# Shaping a minibinder for thioredoxin 1

The target is thioredoxin 1 from the Pseudomonas syringae group. The site spans helices and loops, mixing aromatic and other nonpolar side chains with charged ones.

Target sequence: MSVIVVNDDEFVKALEKKPPFLLAEFSRPGKNTFGEDDYSTRTGKIMDDLALEYDGKVVILRLPMESCEKTVKAYNVESVPTVIFFKQGERLETVTDFHLKFWFKTRLNEWLAQE

Starting binder, 81 residues: MVAEFKVLSYTVYILEDEDGNRVAVPVPNGKAKTLEDVMKAAMRYSSPVRRSTSSSIKLEREGDKTYLKAKVGGFEFPVRL

This is the structural model for those sequences.
């Protein structure tokens, strides 16, 4: 239902279950130089919304950069926000930079329709 | 859409969601007539928008790519060439 925050070991276990669709949100939330939520924080809020809207269809995990160093290295995650789409445990698409919620919904709906 | 700016041969649309998040979507002039057209264009390319207090248009390089960096209407955003 909600976004699940995981560490390296929990992420590996989640992927081993081979859910049909999984989003991995790599995060380091904070504020920009104007004191506003940074784009990692804003992406996290979008992922929170999507977890509710796609409950039962898409698993959404949050990987804090500091708690997921092995996974960050394994997938060569160099920036936040980064969201990686997985299909049945295999990387399908890596998304960098900030995108609005409708962008993610369009991608997810395309993937769901192909099944 | 909350704004649009003409930058050379492109019109740059600013999309804003209900939480105030904004992206810039450059579209060749005359190619977008509706919000839906801009949203479709955003699927190919959009960039985060930053606040700016100045106005300029500059050519910049990022790796092998060249883009215009526009500061207009209180916003700063790249326009991919």
């Amino acid at each position: 239902m909600s976004v699940i925050v995981v560490n390296d070991d929990e992420f590996v276990k989640a992927l081993e279950k081979k859910p049909p669709f999984l989003l991995a949100e790599f995060s380091r939330p904070g504020k920009n130089t104007f004191g506003e939520d940074d784009y990692s924080t804003r992406t996290g809020k979008i992922m929170d919304d999507l977890a509710l809207e796609y409950d039962g269809k898409v698993v959404i995990l949050r990987l804090p950069m500091e708690s997921c160093e092995k996974t960050v290295k394994a997938y060569n995650v160099e920036s936040v926000p980064t969201v990686i789409f997985f299909k049945q445990g295999e990387r399908l698409e890596t998304v960098t930079d900030f995108h609005l919620k409708f962008w993610f919904k369009t991608r997810l709906n395309e993937w769901l329709a192909q099944e | 859409m909350v704004a649009e700016f003409k930058v050379l041969s492109y019109t740059v649309y600013i999309l804003e969601d209900e939480d105030g998040n904004r992206v810039a979507v450059p579209v060749p002039n005359g190619k977008a007539k509706t919000l839906e057209d801009v949203m479709k264009a955003a699927m190919r390319y959009s960039s985060p928008v930053r606040r700016s207090t100045s106005s300029s248009i500059k050519l910049e390089r990022e790796g092998d790519k060249t883009y215009l960096k526009a500061k207009v209407g209180g916003f700063e955003f790249p326009v991919r060439l």

Every structure and change in binding here comes from computation, not measurement. Each mutant is made from the parent, the best design so far. Target residues are labelled as such, and all others belong to the binder.

## S to K at position 47, I to L at position 57

Q: Neither loop residue S47 nor strand residue I57 steadily touches the target. What does replacing them do to affinity?

A: It raises predicted affinity, and this mutant becomes the parent. K47 forms a salt bridge with target D97, while R50 takes over from R51 at target F34 and E36. The new charge pair is a plausible cause, though L57, still without steady contact, could help indirectly.

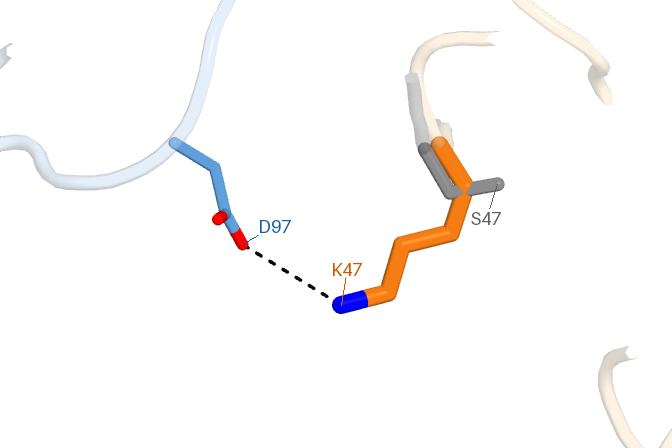
S to K at position 47 with target D97; old side chains are gray, new ones orange and target residues blue. In every panel, a dashed line is a polar contact in that particular model; the text counts only contacts that most of the models share.

## V to L at position 23, M to I at position 39

Q: Strand residue V23 rests against target L100, and helix residue M39 against target F102. Could these replacements cost the binder some grip?

A: Yes, the predicted grip loosens greatly, and no reliable bound arrangement emerges. Both replacements remain nonpolar, so shape may be the problem.

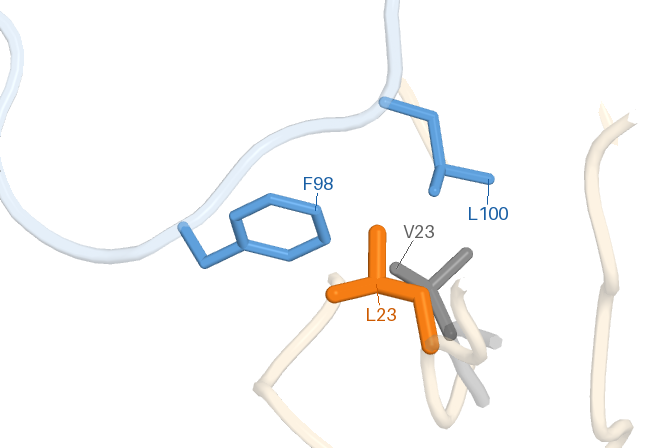
V to L at position 23, with target F98 and L100.

## V to E at position 23, M to Q at position 43

Q: V23 touches target L100, while helix residue M43 lies against target W103, T106 and R107. Is this mutant a worse binder than the parent?

A: Yes, it is predicted to be far worse. E23 hydrogen-bonds to target H99 and L100, and Q43 to target R107, but R50 loses its salt bridge. The new bonds may not repay the cost of stripping water from polar groups.

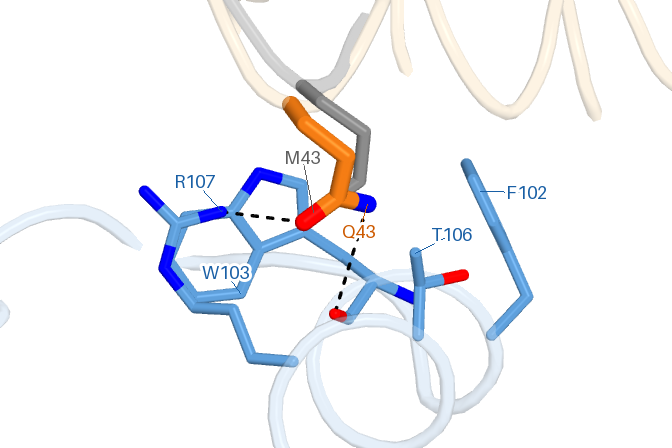
M to Q at position 43, with target F102, W103, T106 and R107.

## L to N at position 15, R to H at position 50

Q: Strand residue L15 meets target F102, and loop residue R50 engages target F34 and E36. Is this mutant going to bind worse?

A: Yes, much worse in the prediction, with no dependable placement. Asparagine is polar and histidine mostly uncharged, so both nonpolar packing and charge pairing may suffer.

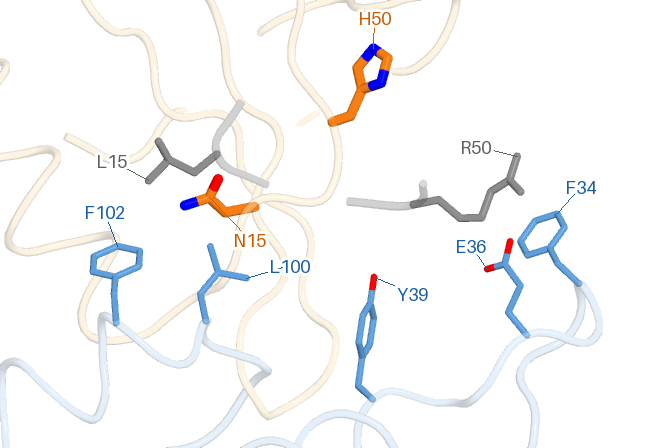
Replacements N15 and H50 laid onto the parent's pose, with target F34, E36 and F102.

## A to W at position 42, P to I at position 48

Q: Helix residue A42 touches target F102, and loop residue P48 touches target Y39 and F98. What do these replacements do to affinity?

A: They sharply reduce predicted affinity, leaving the binder's position uncertain. Tryptophan may crowd the interface, or isoleucine may reshape the loop.

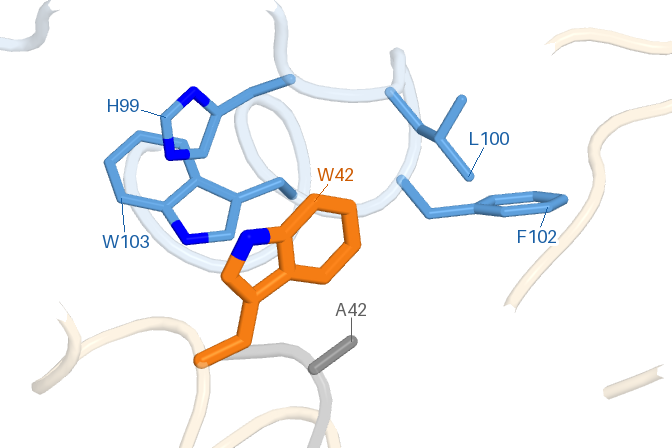
A to W at position 42, with target H99, L100, F102 and W103.

## M to Q at position 43, K to S at position 47

Q: M43 covers target W103, T106 and R107, and K47 pairs with target D97. Could replacing them loosen the grip?

A: Yes, the modelled grip is far weaker. Q43 again hydrogen-bonds to target R107, S47 has no lasting contact, and R50 leaves target F34 and E36. Both Q43 mutants fare badly, suggesting that methionine suits this patch, though neither isolates it.

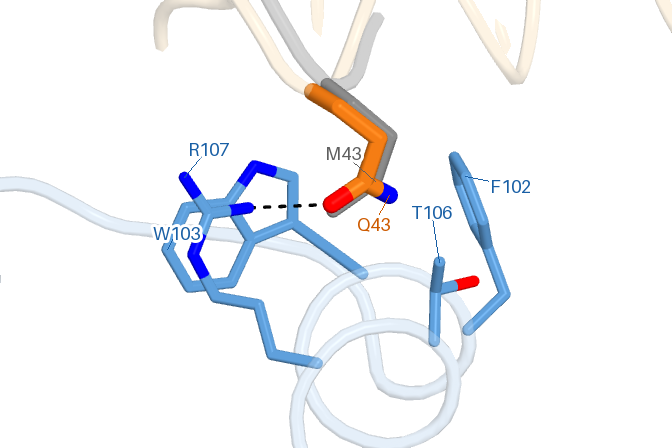
M to Q at position 43, beside target F102, W103, T106 and R107.

## D to M at position 17, M to Y at position 39

Q: Strand residue D17 sits against target L100, and M39 against target F102. Does this mutant bind less well than the parent?

A: Yes, computed binding is far poorer, and no convincing complex forms. Either larger side chain might fit badly, but there are no contacts to tell us.

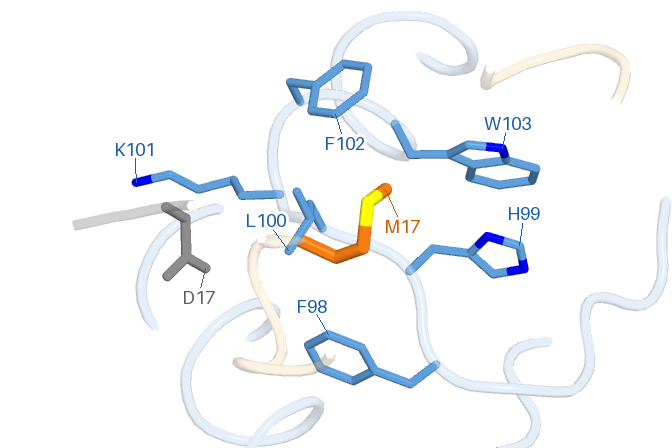
D to M at position 17 laid onto the parent's pose, with target F98 through W103.

## D to A at position 17, R to A at position 50

Q: D17 touches target L100, while R50 leans on target F34 and pairs with target E36. Will alanines here bind worse?

A: Yes, predicted binding is worse. A17 still reaches target L100, but A50 only grazes target Y39, and A42 leaves target F102. Losing arginine's reach and charge is the likelier cause.

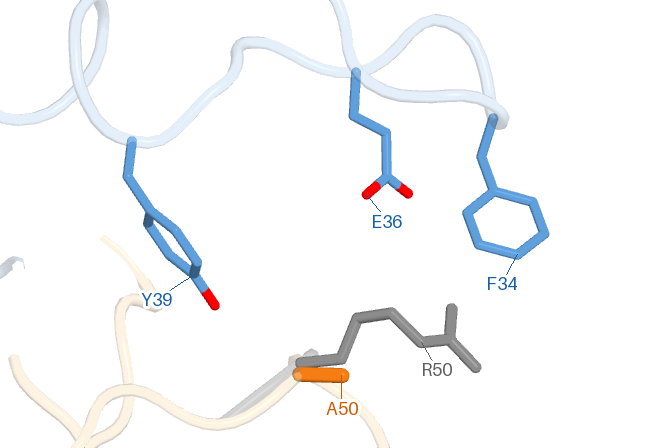
R to A at position 50, with target F34, E36 and Y39.

## M to K at position 39, P to E at position 78

Q: M39 contacts target F102, while strand residue P78 has no stable target contact. How do these replacements affect affinity?

A: Predicted affinity rises, and both carry forward. K39 still meets target F102, probably through its hydrocarbon stem, and E78 makes no steady contact. R51 takes back target F34 and E36 from R50, and V49 regains a backbone hydrogen bond with target Y39. Which replacement helps is unclear.

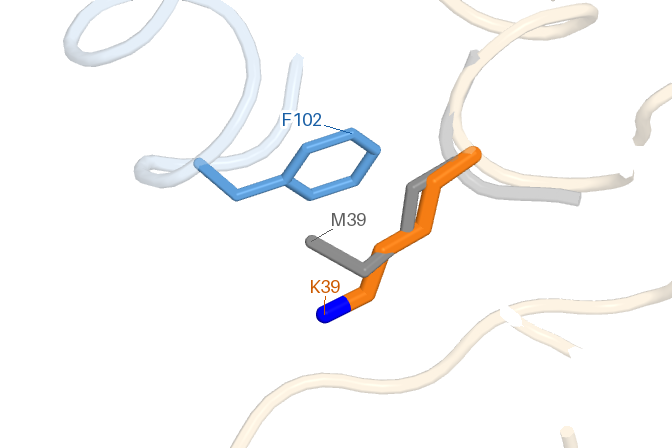
M to K at position 39, with target F102.

## D to F at position 17, G to S at position 20

Q: D17 rests on target L100, and strand residue G20 just brushes target R42. Could these replacements weaken the binder's hold?

A: Yes, the predicted hold weakens greatly, with no trustworthy pose. Phenylalanine may be too bulky, or position 20 may need glycine's backbone freedom.

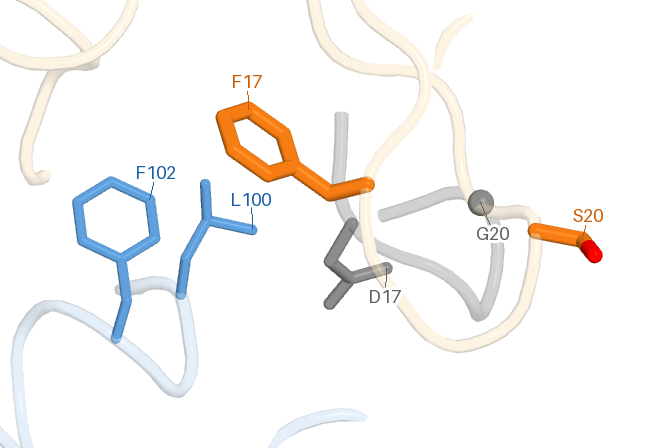
Replacements F17 and S20, with target L100 and F102.

## E to L at position 18, K to N at position 39

Q: Loop residue E18 scarcely reaches target K101, and K39 lies against target F102. Is this mutant worse than the parent?

A: No, predicted binding is about equivalent, and the parent stays. L18 has no persistent contact, while N39 still meets target F102. That contact apparently does not require a positive charge.

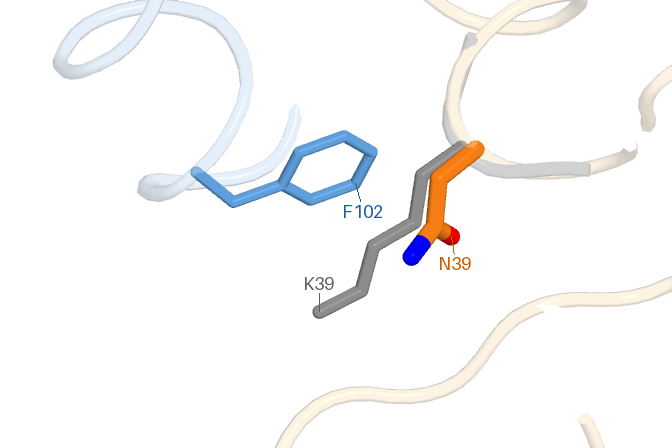
K to N at position 39, with target F102.

## L to V at position 15, R to L at position 51

Q: L15 touches target F102, while loop residue R51 rests on target F34 and forms a salt bridge with target E36. Will binding worsen?

A: Yes, in the prediction it does. V15 touches target L100 instead, and L51 only skims target E36. Both shorter side chains seem to miss their former partners, and leucine cannot pair with a charge.

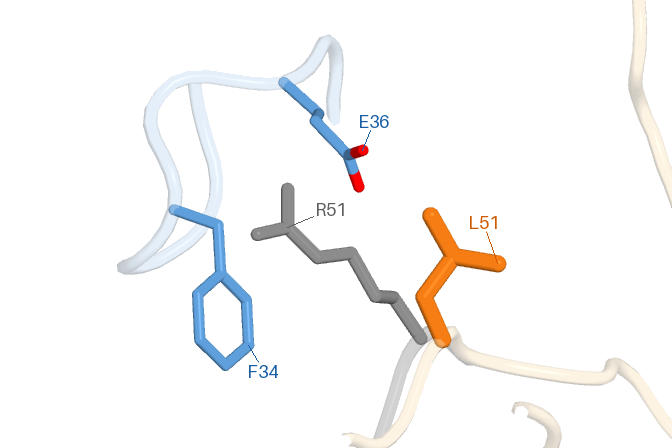
R to L at position 51, with target F34 and E36.

## N to H at position 21, R to F at position 51

Q: Strand residue N21 nestles against target F98 and R42, hydrogen-bonding to the latter, and R51 engages target F34 and E36. What happens to affinity?

A: Predicted affinity falls steeply. H21 keeps the packing without the hydrogen bond, F51 hardly reaches target E36, and T53 leaves target F34. A new salt bridge between E18 and target K101 apparently cannot compensate, and E18 also nears the like-charged target D49.

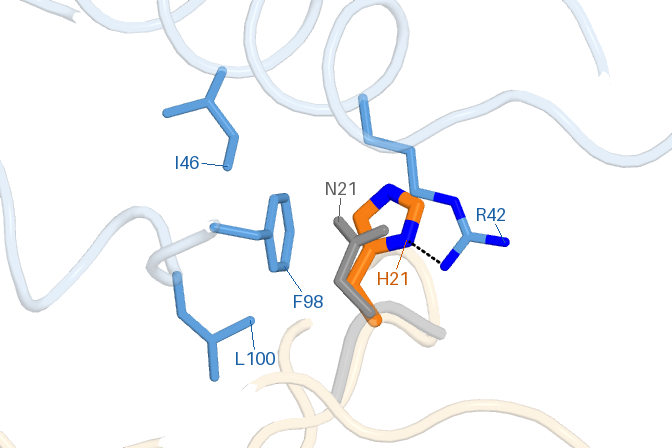
N to H at position 21, with target R42, I46, F98 and L100.

## V to T at position 23, R to H at position 51

Q: V23 now sits against target F98 and L100, and R51 against target F34 and E36. Could these replacements cost some grip?

A: Yes, the computed grip loosens. T23 keeps valine's partners and H51 retains target F34, but the salt bridge goes, as does T53's contact with target F34. The lost charge may be responsible, with threonine's polarity possibly contributing.

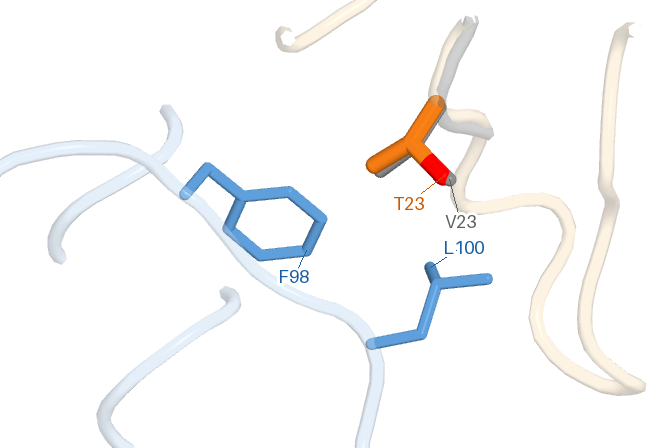
V to T at position 23, with target F98 and L100.

## S to D at position 9, P to S at position 48

Q: Loop residue S9 has no regular target contact, while P48 lies against target Y39 and D97. Is this mutant a poorer binder than the parent?

A: No, it is predicted to be better, and becomes the parent. S48 keeps target Y39 and adds side-chain and backbone hydrogen bonds with target D97, although K47 loses its salt bridge. D19 and R22 gain backbone hydrogen bonds with target R42 and Y39, respectively. Serine can donate hydrogen bonds that proline cannot, a plausible explanation, though D9 could help without steady contact.

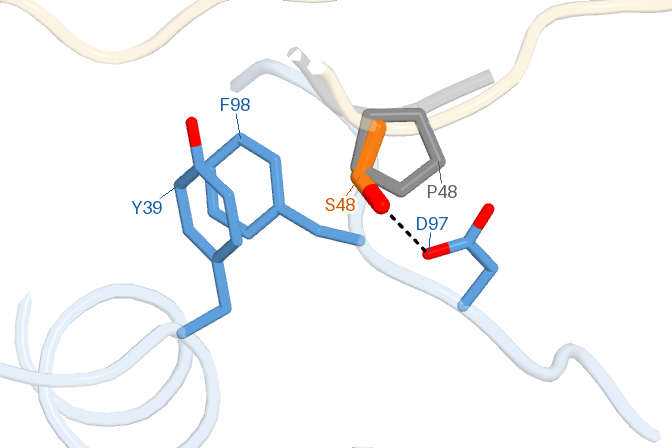
P to S at position 48, with target Y39, D97 and F98.

## V to T at position 49, R to L at position 51

Q: Loop residue V49 has a backbone hydrogen bond with target Y39, and R51 holds target F34 and E36. Is this mutant going to bind worse?

A: Yes, predicted binding is far worse. T49 keeps the backbone bond, but L51 merely brushes target E36, D19 and R22 lose their new bonds, and M43 leaves target F102. Arginine's removal is again a likely contributor.

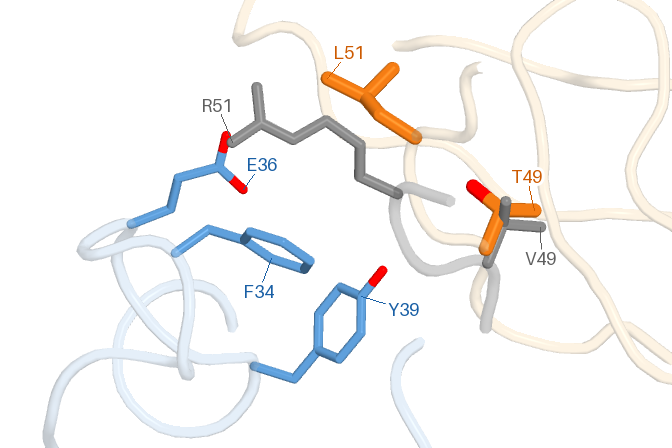
Replacements T49 and L51, with target F34, E36 and Y39.

## What the predictions favor

The best design carries D9, K39, K47, S48, L57 and E78. It is predicted to bind far better than the start, with a confidently modelled interface.

Final sequence: MVAEFKVLDYTVYILEDEDGNRVAVPVPNGKAKTLEDVKKAAMRYSKSVRRSTSSSLKLEREGDKTYLKAKVGGFEFEVRL

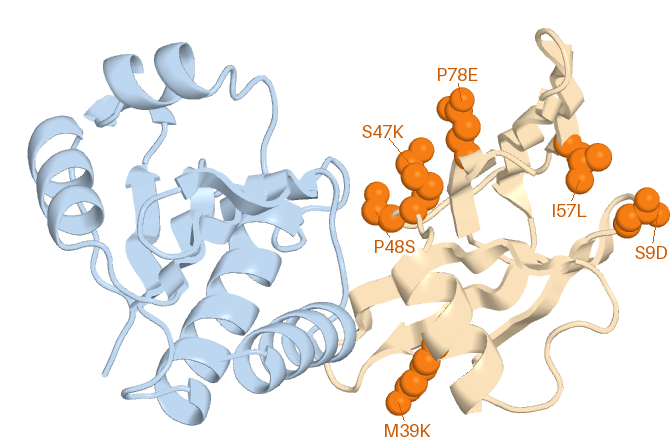
The whole final complex, with the target pale blue, the binder pale orange and replaced side chains as orange spheres.

Because replacements come in pairs, these preferences are inferences. The predictions favor nonpolar side chains at the center: L15 on target F102, V23 on target F98 and L100, and M43 across target F102, W103, T106 and R107. Position 39 accepts lysine or asparagine.

Around that center, they favor well-placed polar groups: N21 bonding to target R42, S48 to target D97, and a loop arginine, finally R51, reaching target F34 and E36. Backbone hydrogen bonds from R22 and V49 to target Y39 add support.

They disfavor removing whichever arginine meets target E36, adding bulk at positions 17 or 42, and making positions 15, 23 or 43 polar, even when new hydrogen bonds result.